User: The target is cytochrome c5 from Povalibacter.

Target sequence: MKLHRLILASGTASLGVLSSGAFSNTPARPADQIYQTYCAVCHATGWNGAPINGIKDDWESRAAAGFDSMLRNVKQGLNTMPPMGTCMDCSDAELQAAIEEMMKF

Starting antibody Fv, numbered sequentially along each chain: VH: EVQLQQSGAELVRPGASVKLSCTTSGFPITIYYLHWVKQRPEQGLEWIGRLFLLNGEAKYDPKFQGKATITVDTSSNTAYLHLSSLTSEDTAVYYCDGLDFSELQYYWGPGTSVTVSS VL: DIVMTQSPSSLTVTTGEKVTMTCKSSQSVSEPSEYGMIITWYQQKPGQSPKLLIYWISTRASGVPDRFTGSGSGTDFTLSISGVQAEDLAVYYCQNENYNGVTFGAGTKLELK

Here is the predicted structure of the unmutated complex.
């Protein structure tokens, strides 16, 4: 299942329903920047059991619980992974993109 | 180097309250998880709770709910452990223990001795 | 809640001997997507704060000698010390951390004859 990056960015330039928007006024930071700044310290090496960036087997078992579950885990924290991965100012879209960045096999 | 500094020893009466502090220092300051751990004389380690310093969210062992309250002052990077209604069972050393995210290491403070005596 | 049961409660050995101590969890991982138990071993020498020894079941912390080995899976975990040295006199604690919190074992005290 493709992640819902497109849905969070569904604020197309269409002026109708999207103008009801709670869309961010700040451009999303690049996913690789978010990953390198906040996630890589654990996810580059698999510290303490963190699923390793780009390793398919590590991510498939986590993804089986669904993307909403993975996003919830990042936001709430899981085991030693802190809430928001310490990126306290990340939007849901930025967190989603960082997760998708780590799932690029 | 990151260091944890803890407040000084406390001698208190039964029924009183005490507030212990744990301050992170060093450059850079990257300890974001901080645990409080109790150790009674000649006994093992007991986890009290964990604080996420960036938002003040705390989780507690059920045995310490109502006894312990963990808070943070983010402006000073100081975590607090408040213990209420003290009894002789609260006589212990109280450690703070932080996970340093830059080096992925746990650092333990030196402990604060609390003695509850009538 | 998870209970971590350590055994034995104490060991008396001669320097150079191999020692083995165990830590058993009352249950395994709490989430289907979790890879395994997050098991940490601490060393506490008399009069000192605990010191990280092993994390993630088997990974030695920086500066920890090779004689310390962590292992295990499921609910059964082991710390071994090959060729015990005088400086290894301590209490050893296992610890689990999960979403709901942290649990310590009661400790294994290592004494030398």
């Amino acid at each position: 299942m493709k992640l819902h990056r497109l849905i969070l960015a569904s604020g197309t330039a269409s002026l109708g329903v999207l103008s009801s928007g709670a869309f961010s006024n700040t451009p999303a930071r690049p996913a690789d920047q978010i990953y390198q700044t906040y996630c890589a310290v654990c996810h580059a090496t698999g510290w303490n059991g963190a699923p390793i960036n780009g390793i398919k087997d590590d991510w498939e078992s986590r993804a089986a619980a669904g993307f909403d579950s993975m996003l919830r885990n990042v936001k709430q924290g899981l085991n030693t992974m802190p809430p928001m991965g310490t990126c306290m100012d990340c939007s849901d879209a930025e967190l989603q993109a960082a997760i998708e960045e780590m799932m690029k096999f | 180097e990151v260091q944890l500094q803890q407040s000084g020893a406390e001698l208190v009466r039964p029924g009183a309250s005490v507030k212990l502090s744990c301050t992170t220092s060093g450059f850079p300051i990257t300890i974001y998880y901080l645990h409080w751990v109790k150790q009674r004389p000649e006994q093992g380690l007991e986890w009290i709770g964990r604080l996420f310093l960036l938002n003040g969210e705390a989780k507690y062992d059920p045995k310490f709910q109502g006894k312990a309250t963990i808070t943070v002052d983010t402006s000073s990077n100081t975590a607090y452990l408040h213990l209420s209604s003290l009894t002789s069972e609260d006589t212990a050393v109280y450690y703070c223990d932080g996970l340093d995210f830059s080096e992925l290491q746990y650092y333990w403070g030196p402990g604060t001795s609390v003695t509850v005596s009538s | 809640d998870i209970v971590m049961t350590q055994s034995p409660s104490s060991l008396t050995v001669t320097t150079g001997e191999k020692v083995t101590m165990t830590c058993k969890s009352s249950q395994s991982v709490s989430e289907p997507s979790e890879y395994g138990m997050i098991i940490t071993w601490y060393q506490q020498k008399p009069g000192q704060s605990p010191k990280l020894l092993i994390y993630w079941i088997s990974t030695r912390a920086s500066g920890v000698p090779d004689r310390f080995t962590g292992s295990g899976s499921g609910t059964d975990f082991t710390l071994s010390i090959s060729g015990v040295q005088a400086e290894d006199l301590a209490v050893y604690y296992c610890q689990n951390e999960n979403y709901n919190g942290v649990t310590f074992g009661a400790g294994t005290k290592l004494e030398l004859k």

All structures and binding outcomes here come from computation, not measurement.

The first trial is heavy-chain L54F, in CDR-H2, where leucine rests against target T86 and M88. How does the variant bind compared with the starting design, our initial template?

Expert: It is predicted to bind far more weakly, and no reliable pose emerges. The rigid phenyl ring may be too bulky for the space leucine fills.

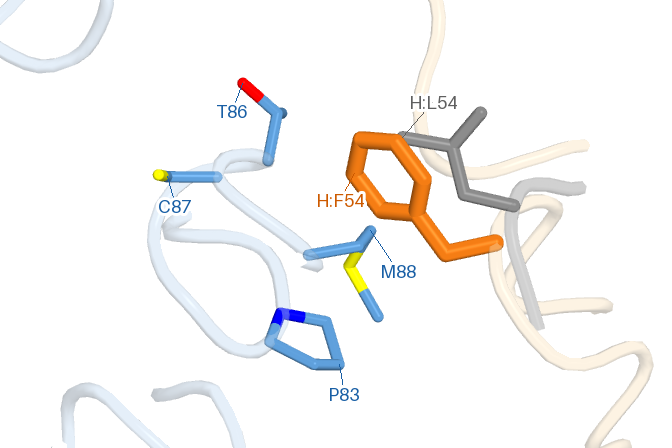
Heavy-chain L54F is overlaid on the earlier pose near target T86 and M88, with the old side chain gray, the new one orange and target residues blue. Here and below, any dashes link polar atoms that lie close in one sampled model; the text counts only contacts that most of the models share.

User: Heavy-chain R50, in CDR-H2, only grazes target N79. Would R50E disrupt binding?

Expert: Yes, the prediction is severe disruption, with no dependable placement. So slight a contact hardly explains that, though reversing the charge could unsettle neighboring binder loops.

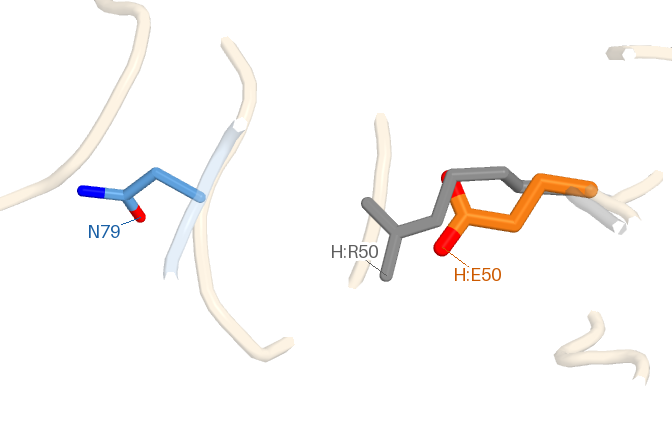
Heavy-chain R50E is overlaid on the earlier pose beside target N79.

User: Light-chain S33, in CDR-L1, touches target R62 and forms a backbone hydrogen bond with it. Could S33D cost the binder some grip?

Expert: No, the predicted grip tightens, and this becomes the template. Aspartate leaves R62 and hydrogen-bonds to target N73, whose amide plausibly makes a good partner for a carboxylate.

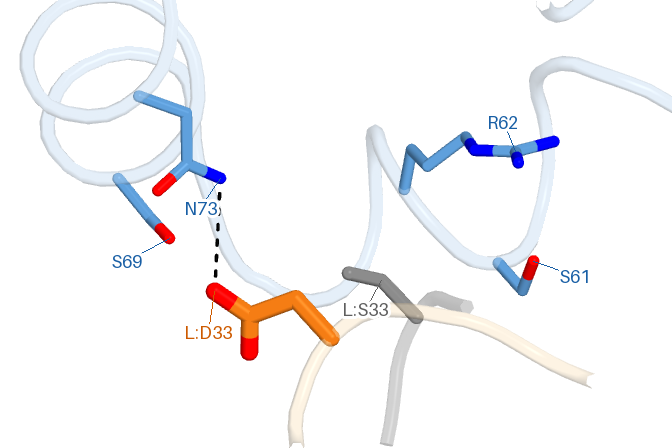
Light-chain S33D is shown with target R62 and N73.

User: Light-chain S30, also in CDR-L1, brushes target N79. Is S30Y predicted to improve on the template?

Expert: No, it is a large step backward, leaving the pose uncertain. There may be no room for an aromatic ring in place of the small serine.

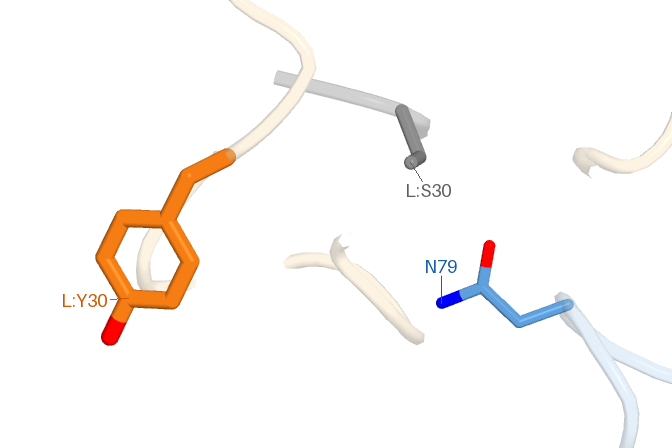
Light-chain S30Y is overlaid on the earlier pose near target N79.

User: Heavy-chain Y32, in CDR-H1, lies against target T86. How does Y32P compare?

Expert: Its modelled binding is weaker. Proline still meets T86, but heavy-chain L104 loses target C42, suggesting that the constrained backbone or the missing ring affects packing farther away.

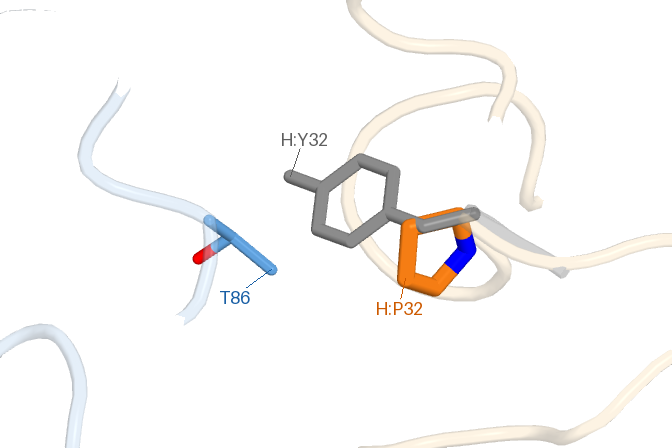
Heavy-chain Y32P is shown with target T86.

User: Its neighbor, heavy-chain Y33, leans on target P82. Would Y33E disrupt binding?

Expert: Yes, predicted binding suffers badly, and the complex cannot be modelled with confidence. Aromatic rings stack well against proline, and a charged glutamate probably cannot replace that surface.

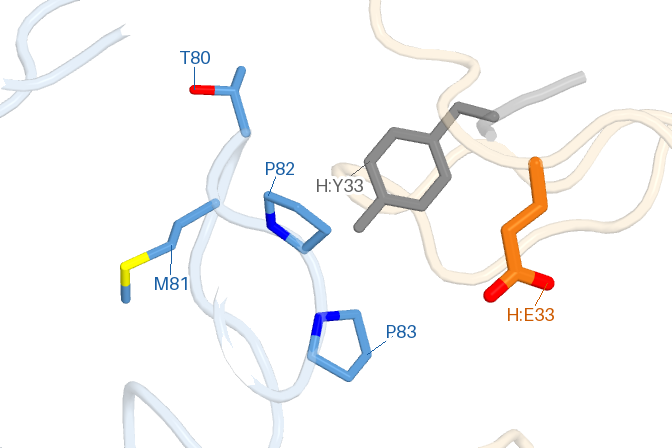
Heavy-chain Y33E is shown near target T80 and P82.

User: Light-chain Y99, in CDR-L3, contacts target Q76 and G77. Could Y99N loosen the grip?

Expert: No, the computed grip tightens, so Y99N joins S33D in the template. Asparagine touches target L78 and forms backbone-mediated hydrogen bonds with target N79. Light-chain E34 also bonds to N79, and heavy-chain F52 reaches target T86. The smaller polar side chain seems to let this target loop settle closer.

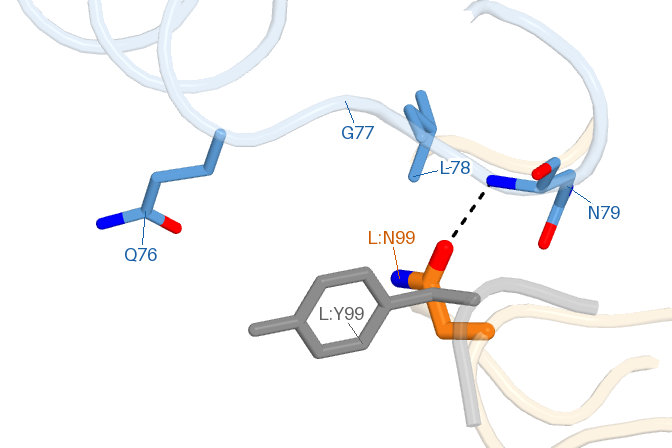
Light-chain Y99N is shown with target Q76, G77, L78 and N79.

User: Light-chain M37, in CDR-L1, has no consistent contact with the target. Is M37F an improvement?

Expert: No, it is a predicted step backward. Phenylalanine makes no lasting contact either, yet the pose shifts. Light-chain Y35 and I38 find new packing, while the hydrogen bonds from light-chain D33 to target N73 and light-chain E34 to target N79 disappear. The ring may reshape the loop from within.

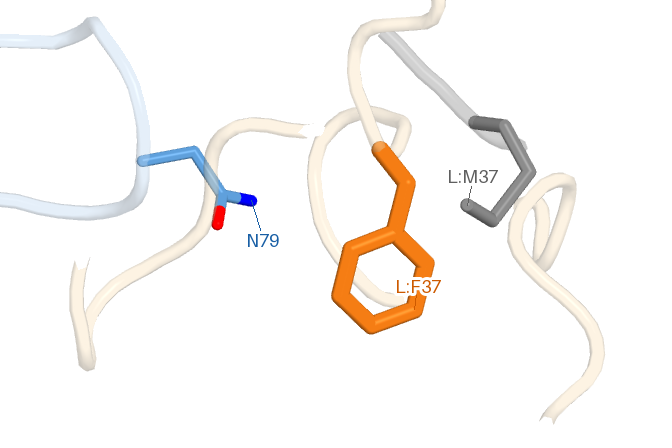
Light-chain M37F is shown with target N79.

User: Heavy-chain S102, in CDR-H3, just skims target V41. How does the S102P variant bind?

Expert: More weakly than the template, by prediction. Proline skims V41 too, but heavy-chain F52 loses target T86 and heavy-chain N55 loses target M88. A stiffer CDR-H3 may change how the heavy chain sits.

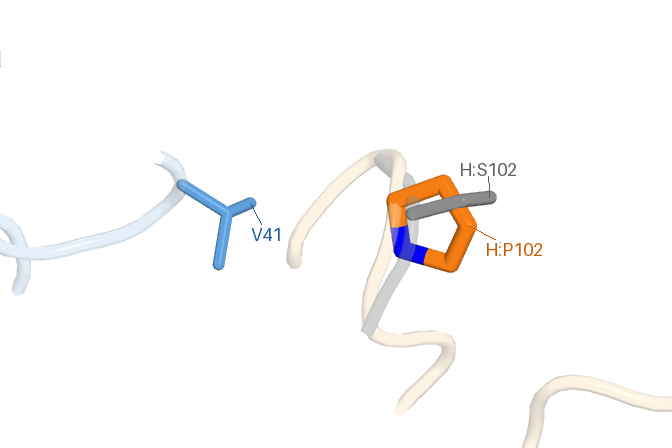
Heavy-chain S102P is shown with target V41.

User: Heavy-chain Y33 now rests on target T80 and P82. Would Y33R disrupt binding?

Expert: Yes, severe disruption is expected, with no trustworthy pose. Both charges fare badly here, which suggests the position needs tyrosine's flat, uncharged ring.

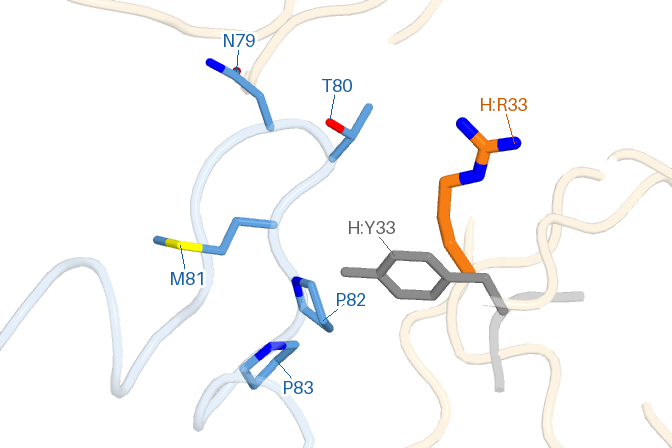
Heavy-chain Y33R is shown near target T80 and P82.

User: Heavy-chain L99, in CDR-H3, sits against target W47. Could L99I cost some grip?

Expert: Yes, the modelled grip loosens. Isoleucine keeps W47 and adds target T80, but the pose moves. Although heavy-chain Y106 gains a hydrogen bond to target N48, heavy-chain Y33, F52 and N55 lose target T80, T86 and M88, respectively. Branching nearer the backbone probably alters the fit.

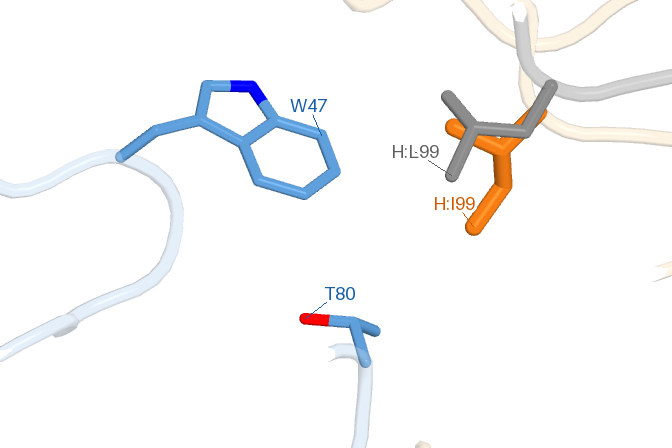
Heavy-chain L99I is shown with target W47 and T80.

User: Heavy-chain F52, in CDR-H2, covers target P82, P83, T86 and M88. Is F52L an improvement?

Expert: No, the predictions show a large step backward and no settled pose. Leucine is hydrophobic too, but likely too small to span this patch.

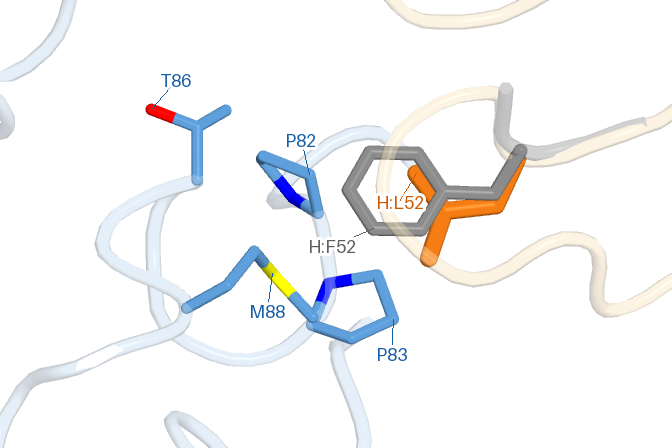
Heavy-chain F52L is overlaid on the earlier pose with target P82, P83, T86 and M88.

User: Light-chain Y35, in CDR-L1, hydrogen-bonds to the backbone of target D57 and D58, and touches D58 and R62. How does Y35H compare?

Expert: It is predicted to bind about as well as the template, which stays unchanged. Histidine keeps only the R62 contact, so those hydrogen bonds appear to contribute little.

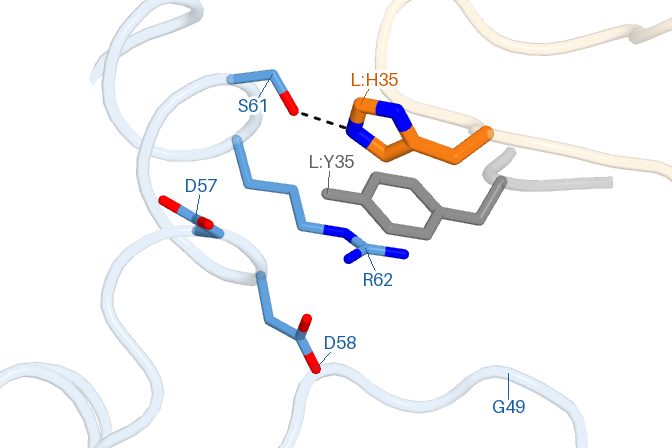
Light-chain Y35H is shown with target D57, D58 and R62.

User: Light-chain N98, in CDR-L3, makes only glancing contact with target N79. Would N98Y disrupt binding?

Expert: No, it enhances predicted binding and enters the template. Tyrosine also only grazes N79, but the pose shifts. Heavy-chain Y33 gains a hydrogen bond to the target N79 backbone and contact with target P83, and light-chain E34 switches its bond from N79 to target S69. Heavy-chain F101 loses target T86, and light-chain D33 loses its bond to target N73. The benefit seems indirect, coming from how the binder is seated.

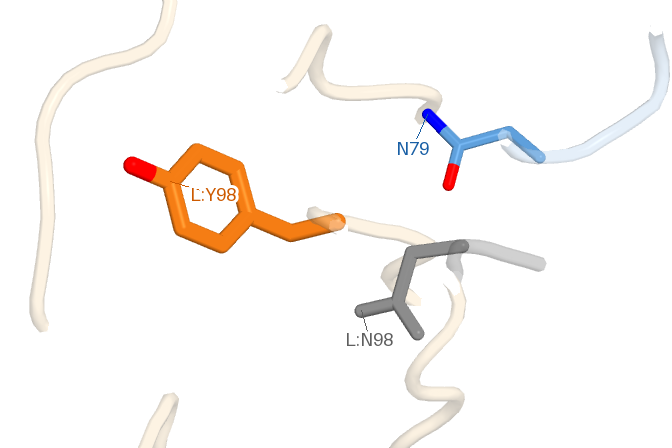
Light-chain N98Y is shown with target N79.

User: In this template, heavy-chain F52 still covers target P82, P83, T86 and M88. Could F52L cost some grip here?

Expert: Yes, the predicted grip loosens, though less drastically than before. Leucine retains only P83. Heavy-chain Y33 loses its bond to target N79, heavy-chain N55 loses target M88, and heavy-chain L104 loses target V41. Again, the broad ring appears to anchor the area.

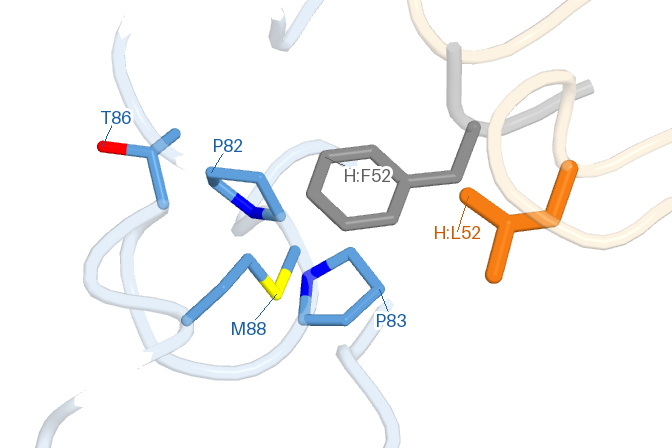
Heavy-chain F52L is shown with target P82, P83, T86 and M88.

User: Heavy-chain I31, in CDR-H1, makes no regular target contact. Is I31N an improvement?

Expert: No, the two are predicted to be roughly equal, and I31 stays. Asparagine reaches target T86, heavy-chain Y106 meets target W47, and light-chain E34 meets target A65, but these additions may be too peripheral to matter.

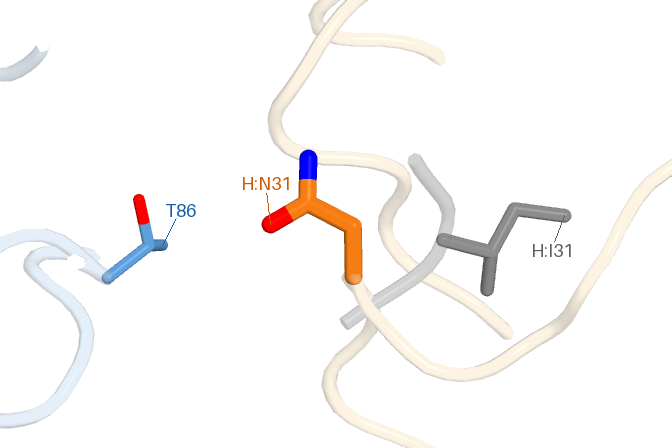
Heavy-chain I31N is shown with target T86.

User: Heavy-chain L104, in CDR-H3, nestles against target V41 and W47. How does the L104I variant bind?

Expert: Far more weakly, according to the predictions. Isoleucine keeps both partners, but the pose shifts. Light-chain E34 loses its hydrogen bonds to target S69 and N73, and light-chain Y35 loses its backbone bond to target N79 while gaining contact with target R62. A small change in shape here may pull the light chain out of register.

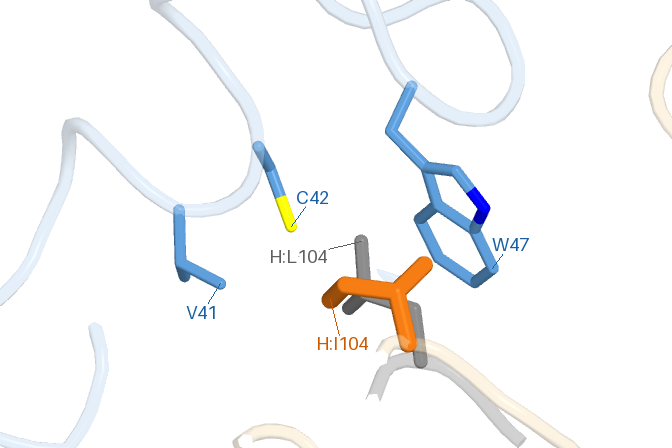
Heavy-chain L104I is shown with target V41, C42 and W47.

User: Which design is best overall, and what does this target want from a binder?

Expert: The best carries light-chain S33D/N98Y/Y99N. It is predicted to bind far better than the start, with moderate confidence in the modelled interface.

Final sequence: VH: EVQLQQSGAELVRPGASVKLSCTTSGFPITIYYLHWVKQRPEQGLEWIGRLFLLNGEAKYDPKFQGKATITVDTSSNTAYLHLSSLTSEDTAVYYCDGLDFSELQYYWGPGTSVTVSS VL: DIVMTQSPSSLTVTTGEKVTMTCKSSQSVSEPDEYGMIITWYQQKPGQSPKLLIYWISTRASGVPDRFTGSGSGTDFTLSISGVQAEDLAVYYCQNEYNNGVTFGAGTKLELK

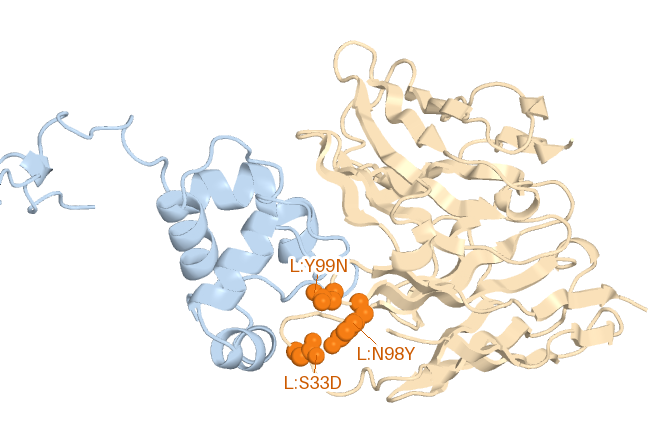
The whole final complex is shown with the target pale blue, the binder pale orange and the substituted side chains as orange spheres.

The predictions favor a closely fitted, largely hydrophobic heavy-chain surface. That means aromatic rings at Y33 and F52 over target P82 and P83, leucine at 54 against target T86 and M88, and leucines at 99 and 104 against target W47.

They also favor polar partners for the target loop around N79, which hydrogen-bonds with heavy-chain Y33 and R50 and light-chain Y35, N99 and N100. Nearby, light-chain E34 bonds to target S69 and N73 and forms a salt bridge with target R72. In the light chain, asparagine is preferred at 99, tyrosine at 98 and aspartate at 33, although that aspartate's own hydrogen bond does not persist.

The predictions disfavor charge at heavy-chain 33, charge reversal at heavy-chain 50, proline at heavy-chain 32 or 102, and aromatic bulk at heavy-chain 54 or light-chain 30 and 37. Even conservative swaps, such as leucine for heavy-chain F52 or isoleucine for either CDR-H3 leucine, weaken modelled binding, so shape appears to matter as much as hydrophobicity.